# Fitting a nanobody to an ArsR family regulator

An aspartate sits where a helix gives way to a loop, at the center of an acidic site on an ArsR family transcriptional regulator from a Candidatus Lokiarchaeota archaeon. The binder is a nanobody of 119 residues.

Target, possibly one domain of the protein: MQTSRKLARLFSALSDETRIQILKLLDDGELTVNDIRDVIGTSLPAISYQLRILSSADLVKYDKRGRKKFFRISDAHVKKILNQGLIHVGEELMDDDSELEIVA

Starting nanobody: EVQLVESGGGVVQPGGSLRLSCAASGSVGTIRVMAWYRQAPGKQRELVALITRSGYIISADSVKGRFTISRVNAKDTVYLQMNSLRPEDTALYYCYMIIEQGDDTRSYWGQGTLVTVSS

Backbone model:
């Protein structure tokens, strides 16, 4: 398979706001399908569908622990792609010491 | 065991402001997501805003520009500053967190704090 076709498939899988949101939720570590569904606010089948698209593009993987699937970003290159995209569009990441708190 | 304690709800006139706070207490692991949801009578619960551990923020379109989520990680506390309140913002507001504990993740909900915007 040609590299350009693989790369096009990767960016096609990234071309969706919900899938980007899922990847950002996973940036900090593993989450279950139920965690992701609860955050995104849609049906379990809809979240499972989005995860299948991400998995087929090798953007996420999962491990089973008992009856739960714990999804994670496939590797550090995926995280770097996301971070470079976020930098390009001007979004900033917050840390523990951020002074973005709105006090009352 | 983790408990979420919300405060800051109340009655306010349209155009007013309120600030909600929610603190996690107990044997708290790593907090992955802090969020606010709301549920108006007869409606489904909806996400208002969330912030991830790395600082990524998602907000509902209906509150963008009016509500601001923030946090103080050292206090395991999340805030929601609600400005320019409208009668349609009237709802029970719930704190929600996903917390990493050992090899597992657990979801926690607060009891809810009522926000009433009277016309």
């Amino acid at each position: 398979m040609q590299t350009s076709r693989k790369l096009a498939r990767l960016f096609s899988a990234l071309s969706d706001e919900t899938r980007i949101q899922i990847l950002k939720l996973l940036d900090d570590g593993e989450l279950t399908v139920n965690d992701i569904r609860d955050v995104i606010g849609t049906s379990l089948p809809a979240i499972s569908y989005q995860l299948r698209i991400l998995s087929s593009a090798d953007l996420v993987k999962y491990d089973k622990r008992g009856r739960k699937k714990f999804f994670r970003i496939s590797d550090a290159h995926v995280k770097k792609i996301l971070n470079q995209g976020l930098i390009h569009v001007g979004e900033e990441l917050m840390d523990d010491d951020s002074e973005l708190e709105i006090v009352a | 065991e983790v408990q979420l304690v919300e405060s800051g709800g109340g009655v306010v006139q349209p155009g007013g402001s309120l600030r909600l706070s929610c603190a996690a207490s107990g044997s708290v692991g790593t907090i992955r997501v802090m969020a606010w949801y709301r549920q108006a009578p007869g409606k489904q619960r909806e996400l208002v805003a969330l912030i991830t551990r790395s600082g990524y923020i998602i907000s509902a379109d209906s509150v963008k520009g009016r509500f601001t989520i923030s946090r103080v990680n050292a206090k395991d506390t999340v805030y929601l500053q609600m400005n320019s309140l409208r009668p349609e913002d009237t709802a029970l507001y719930y704190c929600y967190m996903i917390i990493e504990q050992g090899d597992d993740t657990r979801s926690y909900w607060g009891q809810g704090t009522l926000v009433t915007v009277s016309s």

Every structure and binding outcome here is a computed prediction, and none comes from an assay. Residues are numbered sequentially along each chain, without an antibody numbering scheme.

That aspartate is the target's D28, which initially meets the binder's R32 in CDR1 and R53 and S54 in CDR2. The binder's CDR3 reaches the target's D35, on another helix, and R65 and K68, in strands. Each round makes replacements in the template, the best design so far, and is compared with it.

## Round 1

What does R32D + I58K + S107N, spanning all three CDRs, do to the starting design?

Predicted affinity falls sharply. In the template, the binder's R32 hydrogen-bonds to the backbone of the target's L25, G29 and E30, while I58 rests against the target's Q21. Aspartate cannot donate those bonds and brings negative charge to an acidic loop. That is a plausible cause, but the variant has no reliable pose and the replacements cannot be separated.

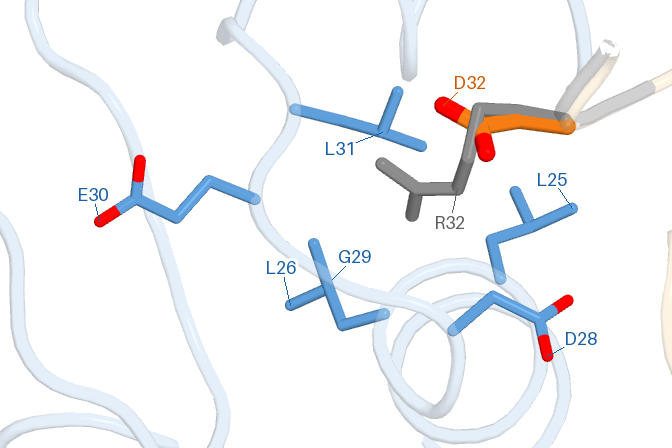
R32D near the target's L25 and D28 to L31, overlaid on the template's pose, with the old side chain gray, the new one orange and target residues blue. These views use one predicted model apiece and draw its polar contacts as dashes; some don't hold up in repeat predictions, and the text doesn't count them.

## Round 2

How does the CDR3 combination I98H + D103E + T105D fare?

It is predicted to weaken binding greatly, and no dependable pose emerges. The binder's I98 and T105 originally meet the target's D35, by packing and hydrogen bonding respectively, and the backbone of D103 bonds to the target's R65. An aspartate at 105 could repel D35, though the other replacements may also contribute.

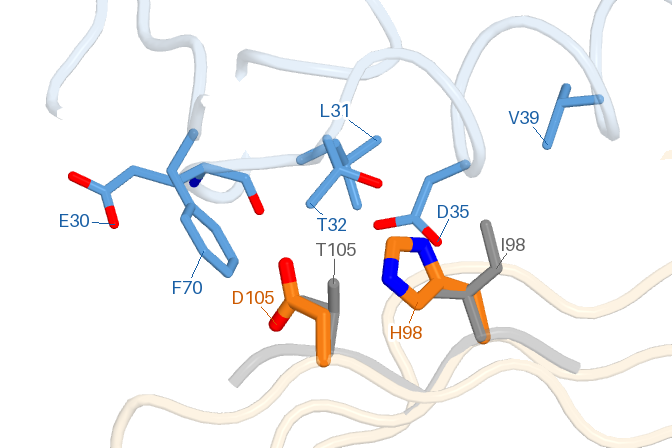
T105D and I98H, overlaid on the template's pose, near the target's L31, T32 and D35.

## Round 3

What follows from S54K in CDR2?

Predicted binding is improved, and this variant becomes the template. Serine hydrogen-bonded to the target's D28 through both side chain and backbone. Lysine keeps the backbone bond, forms a salt bridge with the target's D27 and lies along L93, so its length and charge both appear useful. The pose shifts as well: the binder's L50 and T52 settle against the target's L25, and the binder's G55 makes a backbone-to-backbone bond with the target's M94.

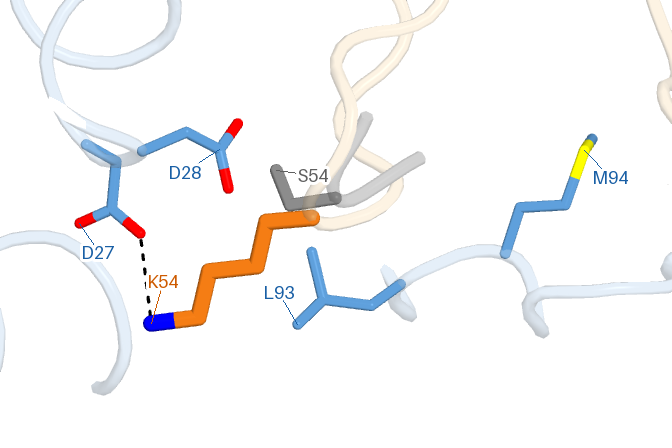
S54K with the target's D27, D28, L93 and M94.

## Round 4

What happens with L50I + I51F + G55I, all in CDR2?

Predicted affinity decreases steeply. The binder's residue 50 moves from the target's L25 to V39, residue 51 moves from M94 to L100, and residue 55 trades its bond to M94 for contact with K24 and D27. The binder's K54 also loses its backbone bond to the target's D28. Together, the new shapes seem to push CDR2 out of place.

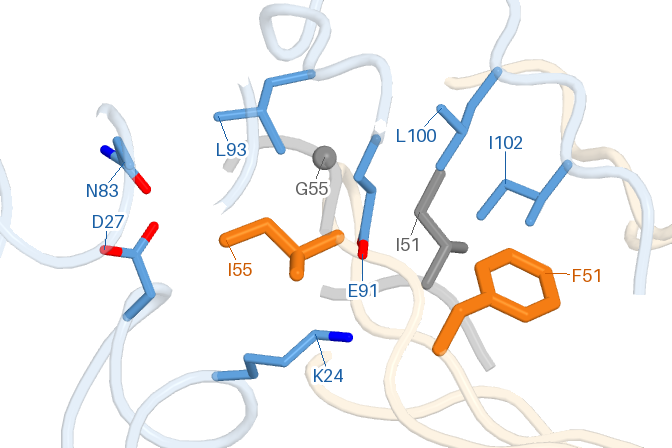
G55I and I51F with target residues including K24, D27, L93 and L100.

## Round 5

What is the effect of I98S alone, in CDR3?

The replacement is predicted to be strongly deleterious. Isoleucine lay against the target's L31 and D35, whereas serine finds no lasting partner. The binder's T52 also leaves the target's L25, and K54 loses its bond to D28. A bulky nonpolar side chain here may help seat the neighboring CDR2 as well as cover the target.

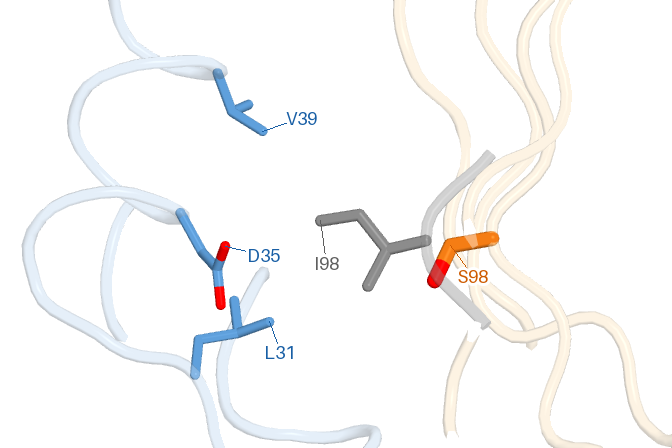
I98S beside the target's L31, D35 and V39.

## Round 6

How does CDR2 respond to G55S?

Predicted binding is reduced. The backbone bond to the target's M94 disappears, and serine touches L100 instead. The binder's I51 and I57 both lose M94 too. Glycine allows close approaches and backbone angles that other residues resist, which may explain why even a small side chain is costly.

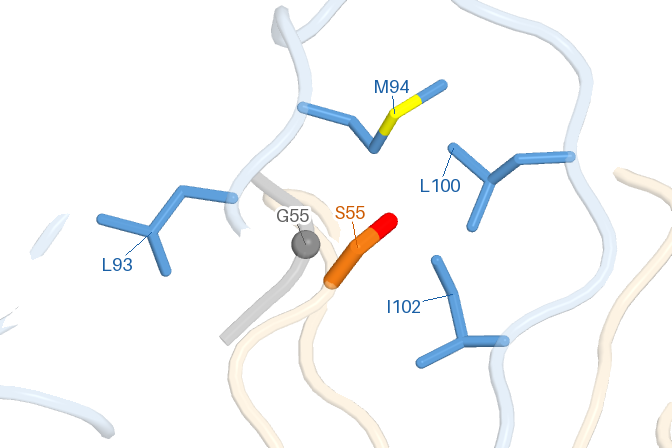
G55S with the target's L93, M94, L100 and I102.

## Round 7

Where does R53V, also in CDR2, lead?

Predicted affinity falls. Valine keeps both the backbone bond and the packing that arginine had with the target's D28, so its own contacts do not explain the result. The pose does shift, with the binder's R32 losing its packing against the target's D28 and L31, and I51 leaving M94.

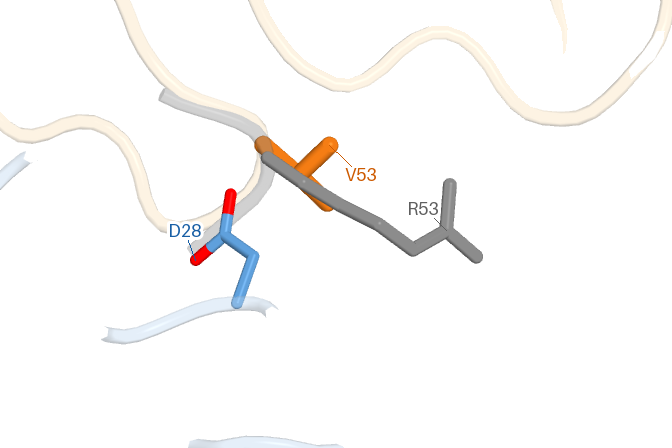
R53V next to the target's D28.

## Round 8

What comes of the basic replacements K54R + G55K + S107R?

They are predicted to weaken binding. The binder's R54 keeps the salt bridge to the target's D27 but lacks lysine's bond to D28 and contact with L93. The binder's K55 touches the target's M94 without the backbone bond, while R107 in CDR3 gains a salt bridge to the target's D35. In this shifted pose, the added charge pairing apparently fails to repay the lost fit.

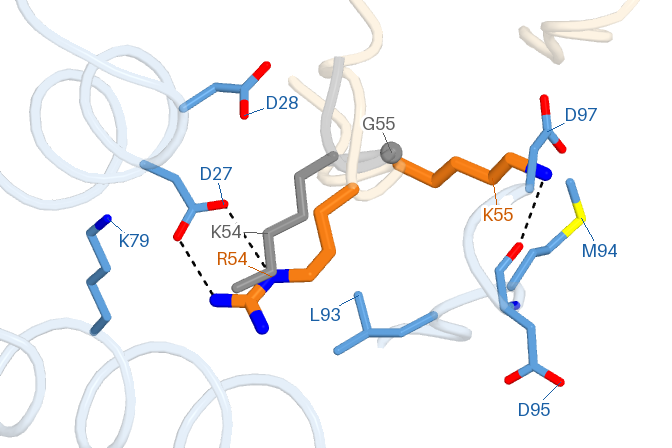
K54R and G55K with target residues including D27, D28, L93 and M94.

## Round 9

How does I57W + Y96F + T105S, spread over CDR2 and CDR3, compare?

Predicted affinity drops a long way. The binder's F96 still touches the target's V39, and S105 still bonds to D35. Tryptophan at 57 retains the backbone bond to the target's K24 but exchanges M94 for E91 and A104. The pose shifts, and the binder's I51 and G55 also lose M94. The large ring is a likely culprit, although it is not tested alone.

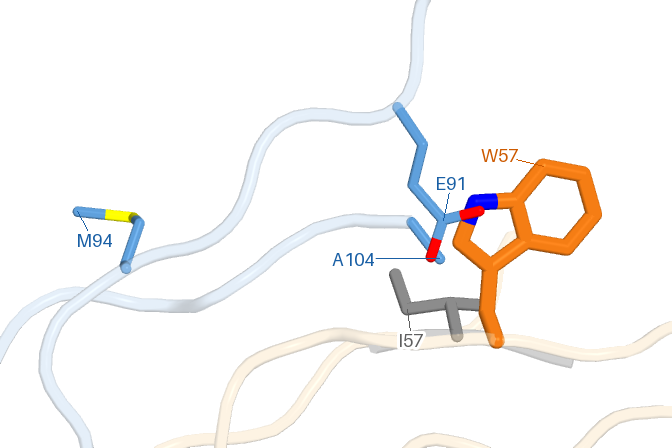
I57W with the target's E91, M94 and A104.

## Round 10

What does the polar set L50Q + I98E + D104E do?

Predicted binding is greatly reduced, with no trustworthy pose to inspect. In the template, the binder's L50 covers the target's L25, I98 meets L31 and D35, and D104 pairs with K68. The set removes nonpolar surface and could put a carboxylate beside the target's D35. A poor result fits round 5, but blame cannot be apportioned.

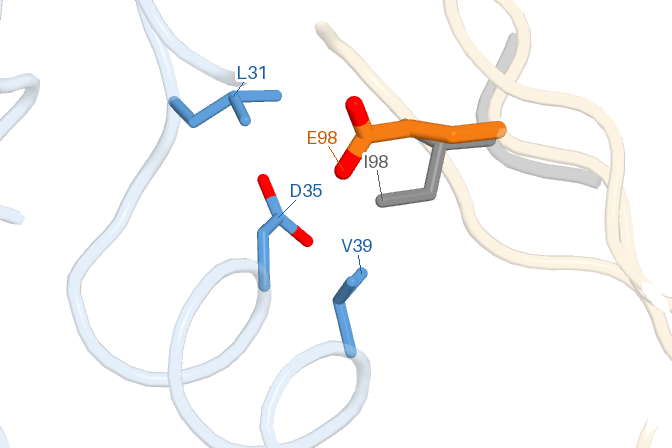
I98E, overlaid on the template's pose, near the target's L31, D35 and V39.

## Round 11

What difference does R53Y make in CDR2?

Predicted binding is essentially unchanged, so the template keeps arginine. Tyrosine preserves the backbone bond to the target's D28 but not the packing, while the binder's R32 gains a salt bridge to D28. Positive charge at 53 thus seems dispensable. Valine's poorer showing may instead reflect its short, branched shape.

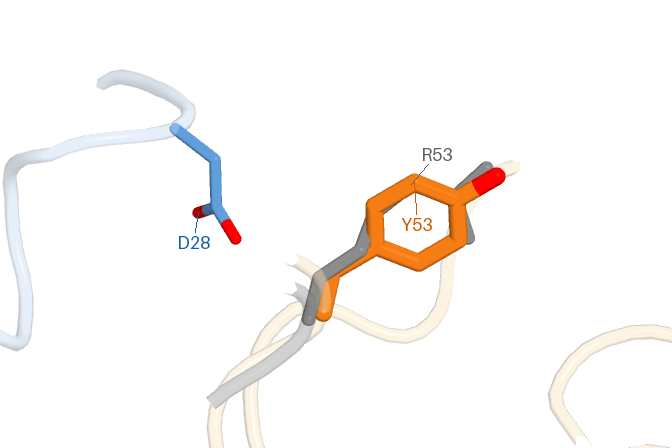
R53Y next to the target's D28.

## Round 12

What results from R32S + D104W + S107N, in CDR1 and CDR3?

Predicted affinity decreases drastically, and the binder cannot be placed with confidence. Serine is too short to reproduce R32's bonds to the target's backbone, and tryptophan cannot form D104's salt bridge with the target's K68. Either loss could matter. This round shares with round 1 both the removal of R32 and S107N, so neither is isolated.

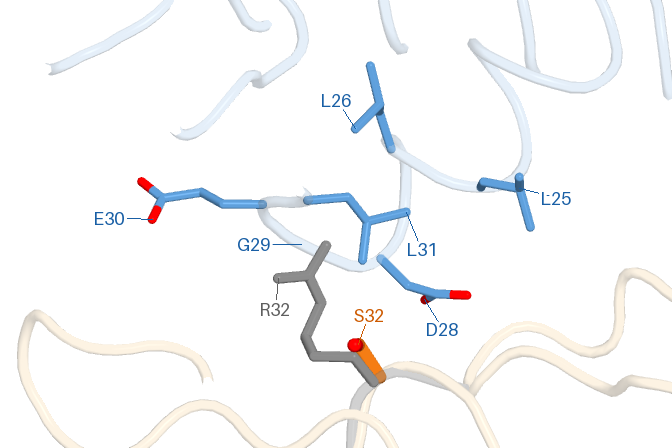
R32S with the target's L25 and D28 to L31.

## Round 13

How does G55R fare in CDR2?

It is predicted to be deleterious. Arginine touches the target's M94 and forms a salt bridge with E99, but the backbone bond to M94 is gone. As with serine, the binder's I51 and I57 leave M94 and K54 loses its bond to the target's D28. Similar damage from such different side chains suggests that glycine itself is what fits.

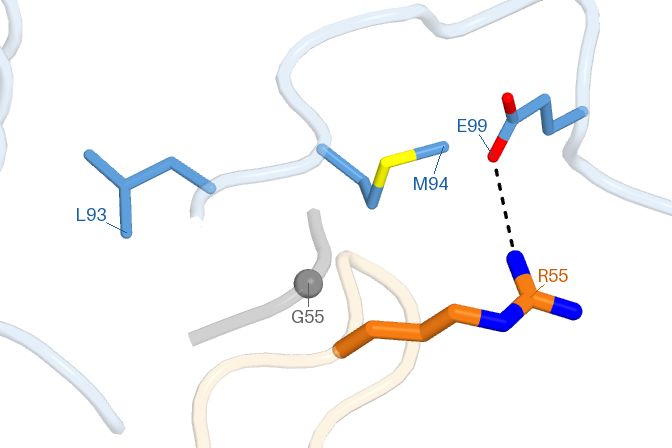
G55R with the target's L93, M94 and E99.

## Round 14

What does the aromatic exchange Y56W do in CDR2?

Predicted affinity rises, and W56 joins K54 in the template. Tyrosine lay among the target's K24, D27, L86 and L93 and hydrogen-bonded to N83. Tryptophan keeps those neighbors, extends its packing to N83 and E91, and hydrogen-bonds to D27, while the binder's K54 takes up a bond to N83. The larger ring probably fills this pocket better. The gain comes even though the binder's I98 and D103 lose contacts, so I98's direct packing may not fully explain round 5.

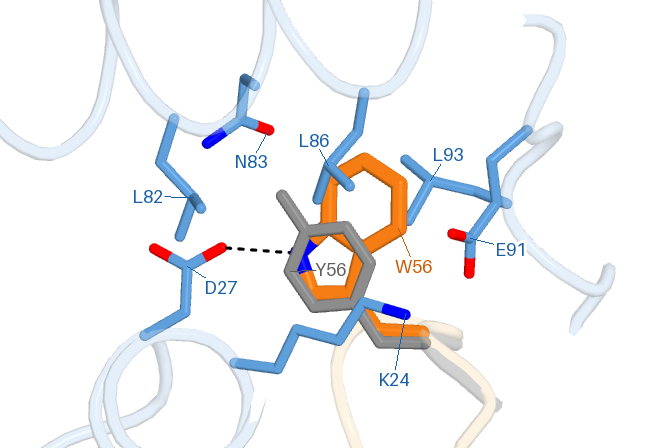
Y56W among the target's K24, D27, N83, L86, E91 and L93.

## Round 15

What is the effect of G102E in CDR3?

The replacement is predicted to be neutral and is not carried forward. Neither glycine nor glutamate holds a persistent contact with the target, and contacts elsewhere merely reshuffle. An added negative charge seems tolerable this far from the target's surface.

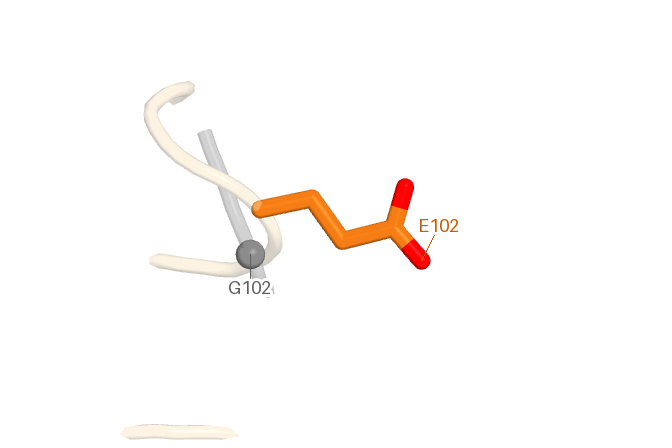
G102E, with the earlier binder overlaid on the new pose and no target residue near enough to draw.

## Round 16

What happens with V33I + Q101K + R106A, in CDR1 and CDR3?

The combination is predicted to strengthen binding, and all three replacements enter the template. Valine at 33 only grazed the target's L25, whereas the longer isoleucine sits against it. The binder's residues 101 and 106 have no stable contact before or after. Elsewhere, the binder's framework N73 gains a backbone bond to the target's D96, and I98 and D103 regain the target's D35 and R65. Better cover of L25 is an appealing explanation, but the credit belongs to the set.

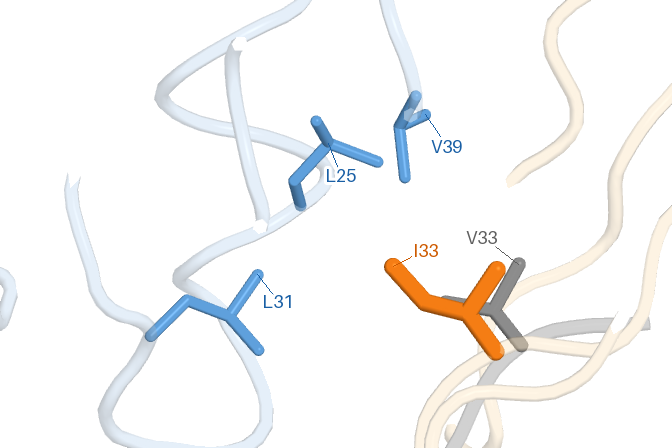
V33I with the target's L25, L31 and V39.

## Round 17

How does I51V in CDR2 compare?

Predicted affinity stays about level, and the template retains isoleucine. Valine still reaches the target's M94, although the binder's G55, I57 and R71 lose their contacts with it. The smaller aliphatic residue seems adequate, and those M94 contacts are evidently not always decisive.

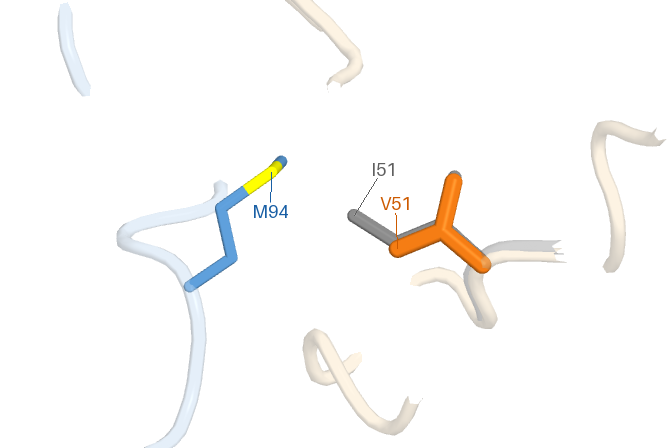
I51V beside the target's M94.

## Round 18

What follows from L50M + T52Y + Y96V, in CDR2 and CDR3?

Predicted affinity falls heavily, and no convincing pose is found. The binder's L50 and T52 both rest on the target's L25 in the template, while Y96 only brushes the target's D38 and V39. Tyrosine at 52 may crowd a snug spot, but the other replacements remain suspects.

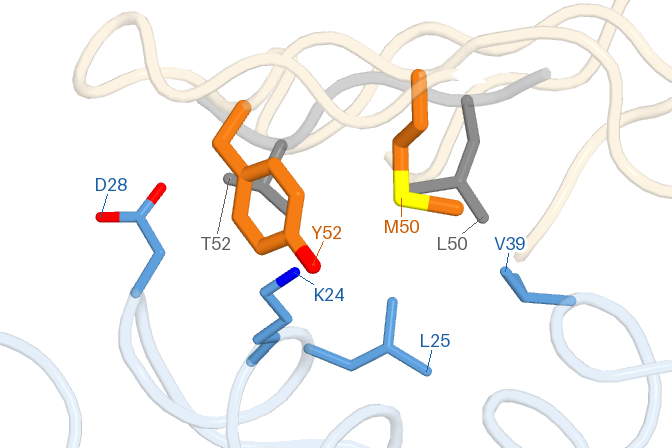
T52Y and L50M with the target's K24, L25, D28 and V39.

## What this target wants from a binder

The best design is the template from round 16, carrying V33I + S54K + Y56W + Q101K + R106A. Its modelled interface is confident, and its predicted binding is far better than that of the starting design.

Final nanobody: EVQLVESGGGVVQPGGSLRLSCAASGSVGTIRIMAWYRQAPGKQRELVALITRKGWIISADSVKGRFTISRVNAKDTVYLQMNSLRPEDTALYYCYMIIEKGDDTASYWGQGTLVTVSS

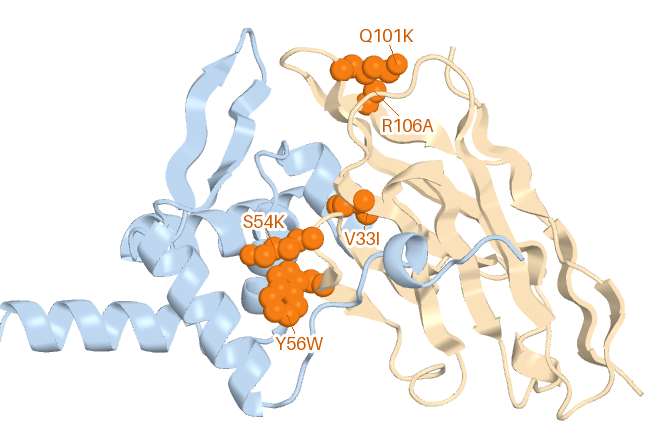
The whole complex, with the target pale blue, the binder pale orange and the side chains that differ from the start as orange spheres.

The predictions favor an interface centered on the binder's CDR2. They favor lysine at 54 to pair with the target's D27, glycine at 55 to let the backbone approach M94, and tryptophan at 56 to fill the pocket between K24, L86 and L93. The binder's position 51 accepts isoleucine or valine, and 53 accepts arginine or tyrosine more readily than valine.

Around this core, the best design covers the target's L25 with the binder's I33, L50, T52 and I58, and R32 donates hydrogen bonds to the target's backbone. These choices are less certain, since none is varied alone. In CDR3, the predictions favor isoleucine over serine at 98, and the best design retains T105 against the target's D35 and D104 against K68. The binder's framework residues 70 to 73 add contacts along the target's M94 to S98.

The predictions argue against a side chain at the binder's 55 and a small polar residue at 98. More tentatively, they disfavor removing R32, placing acids near the target's D28 or D35, and putting large rings at the binder's 51, 52 or 57. Positive charge appears to pay on this acidic surface only where it preserves the fit of CDR2.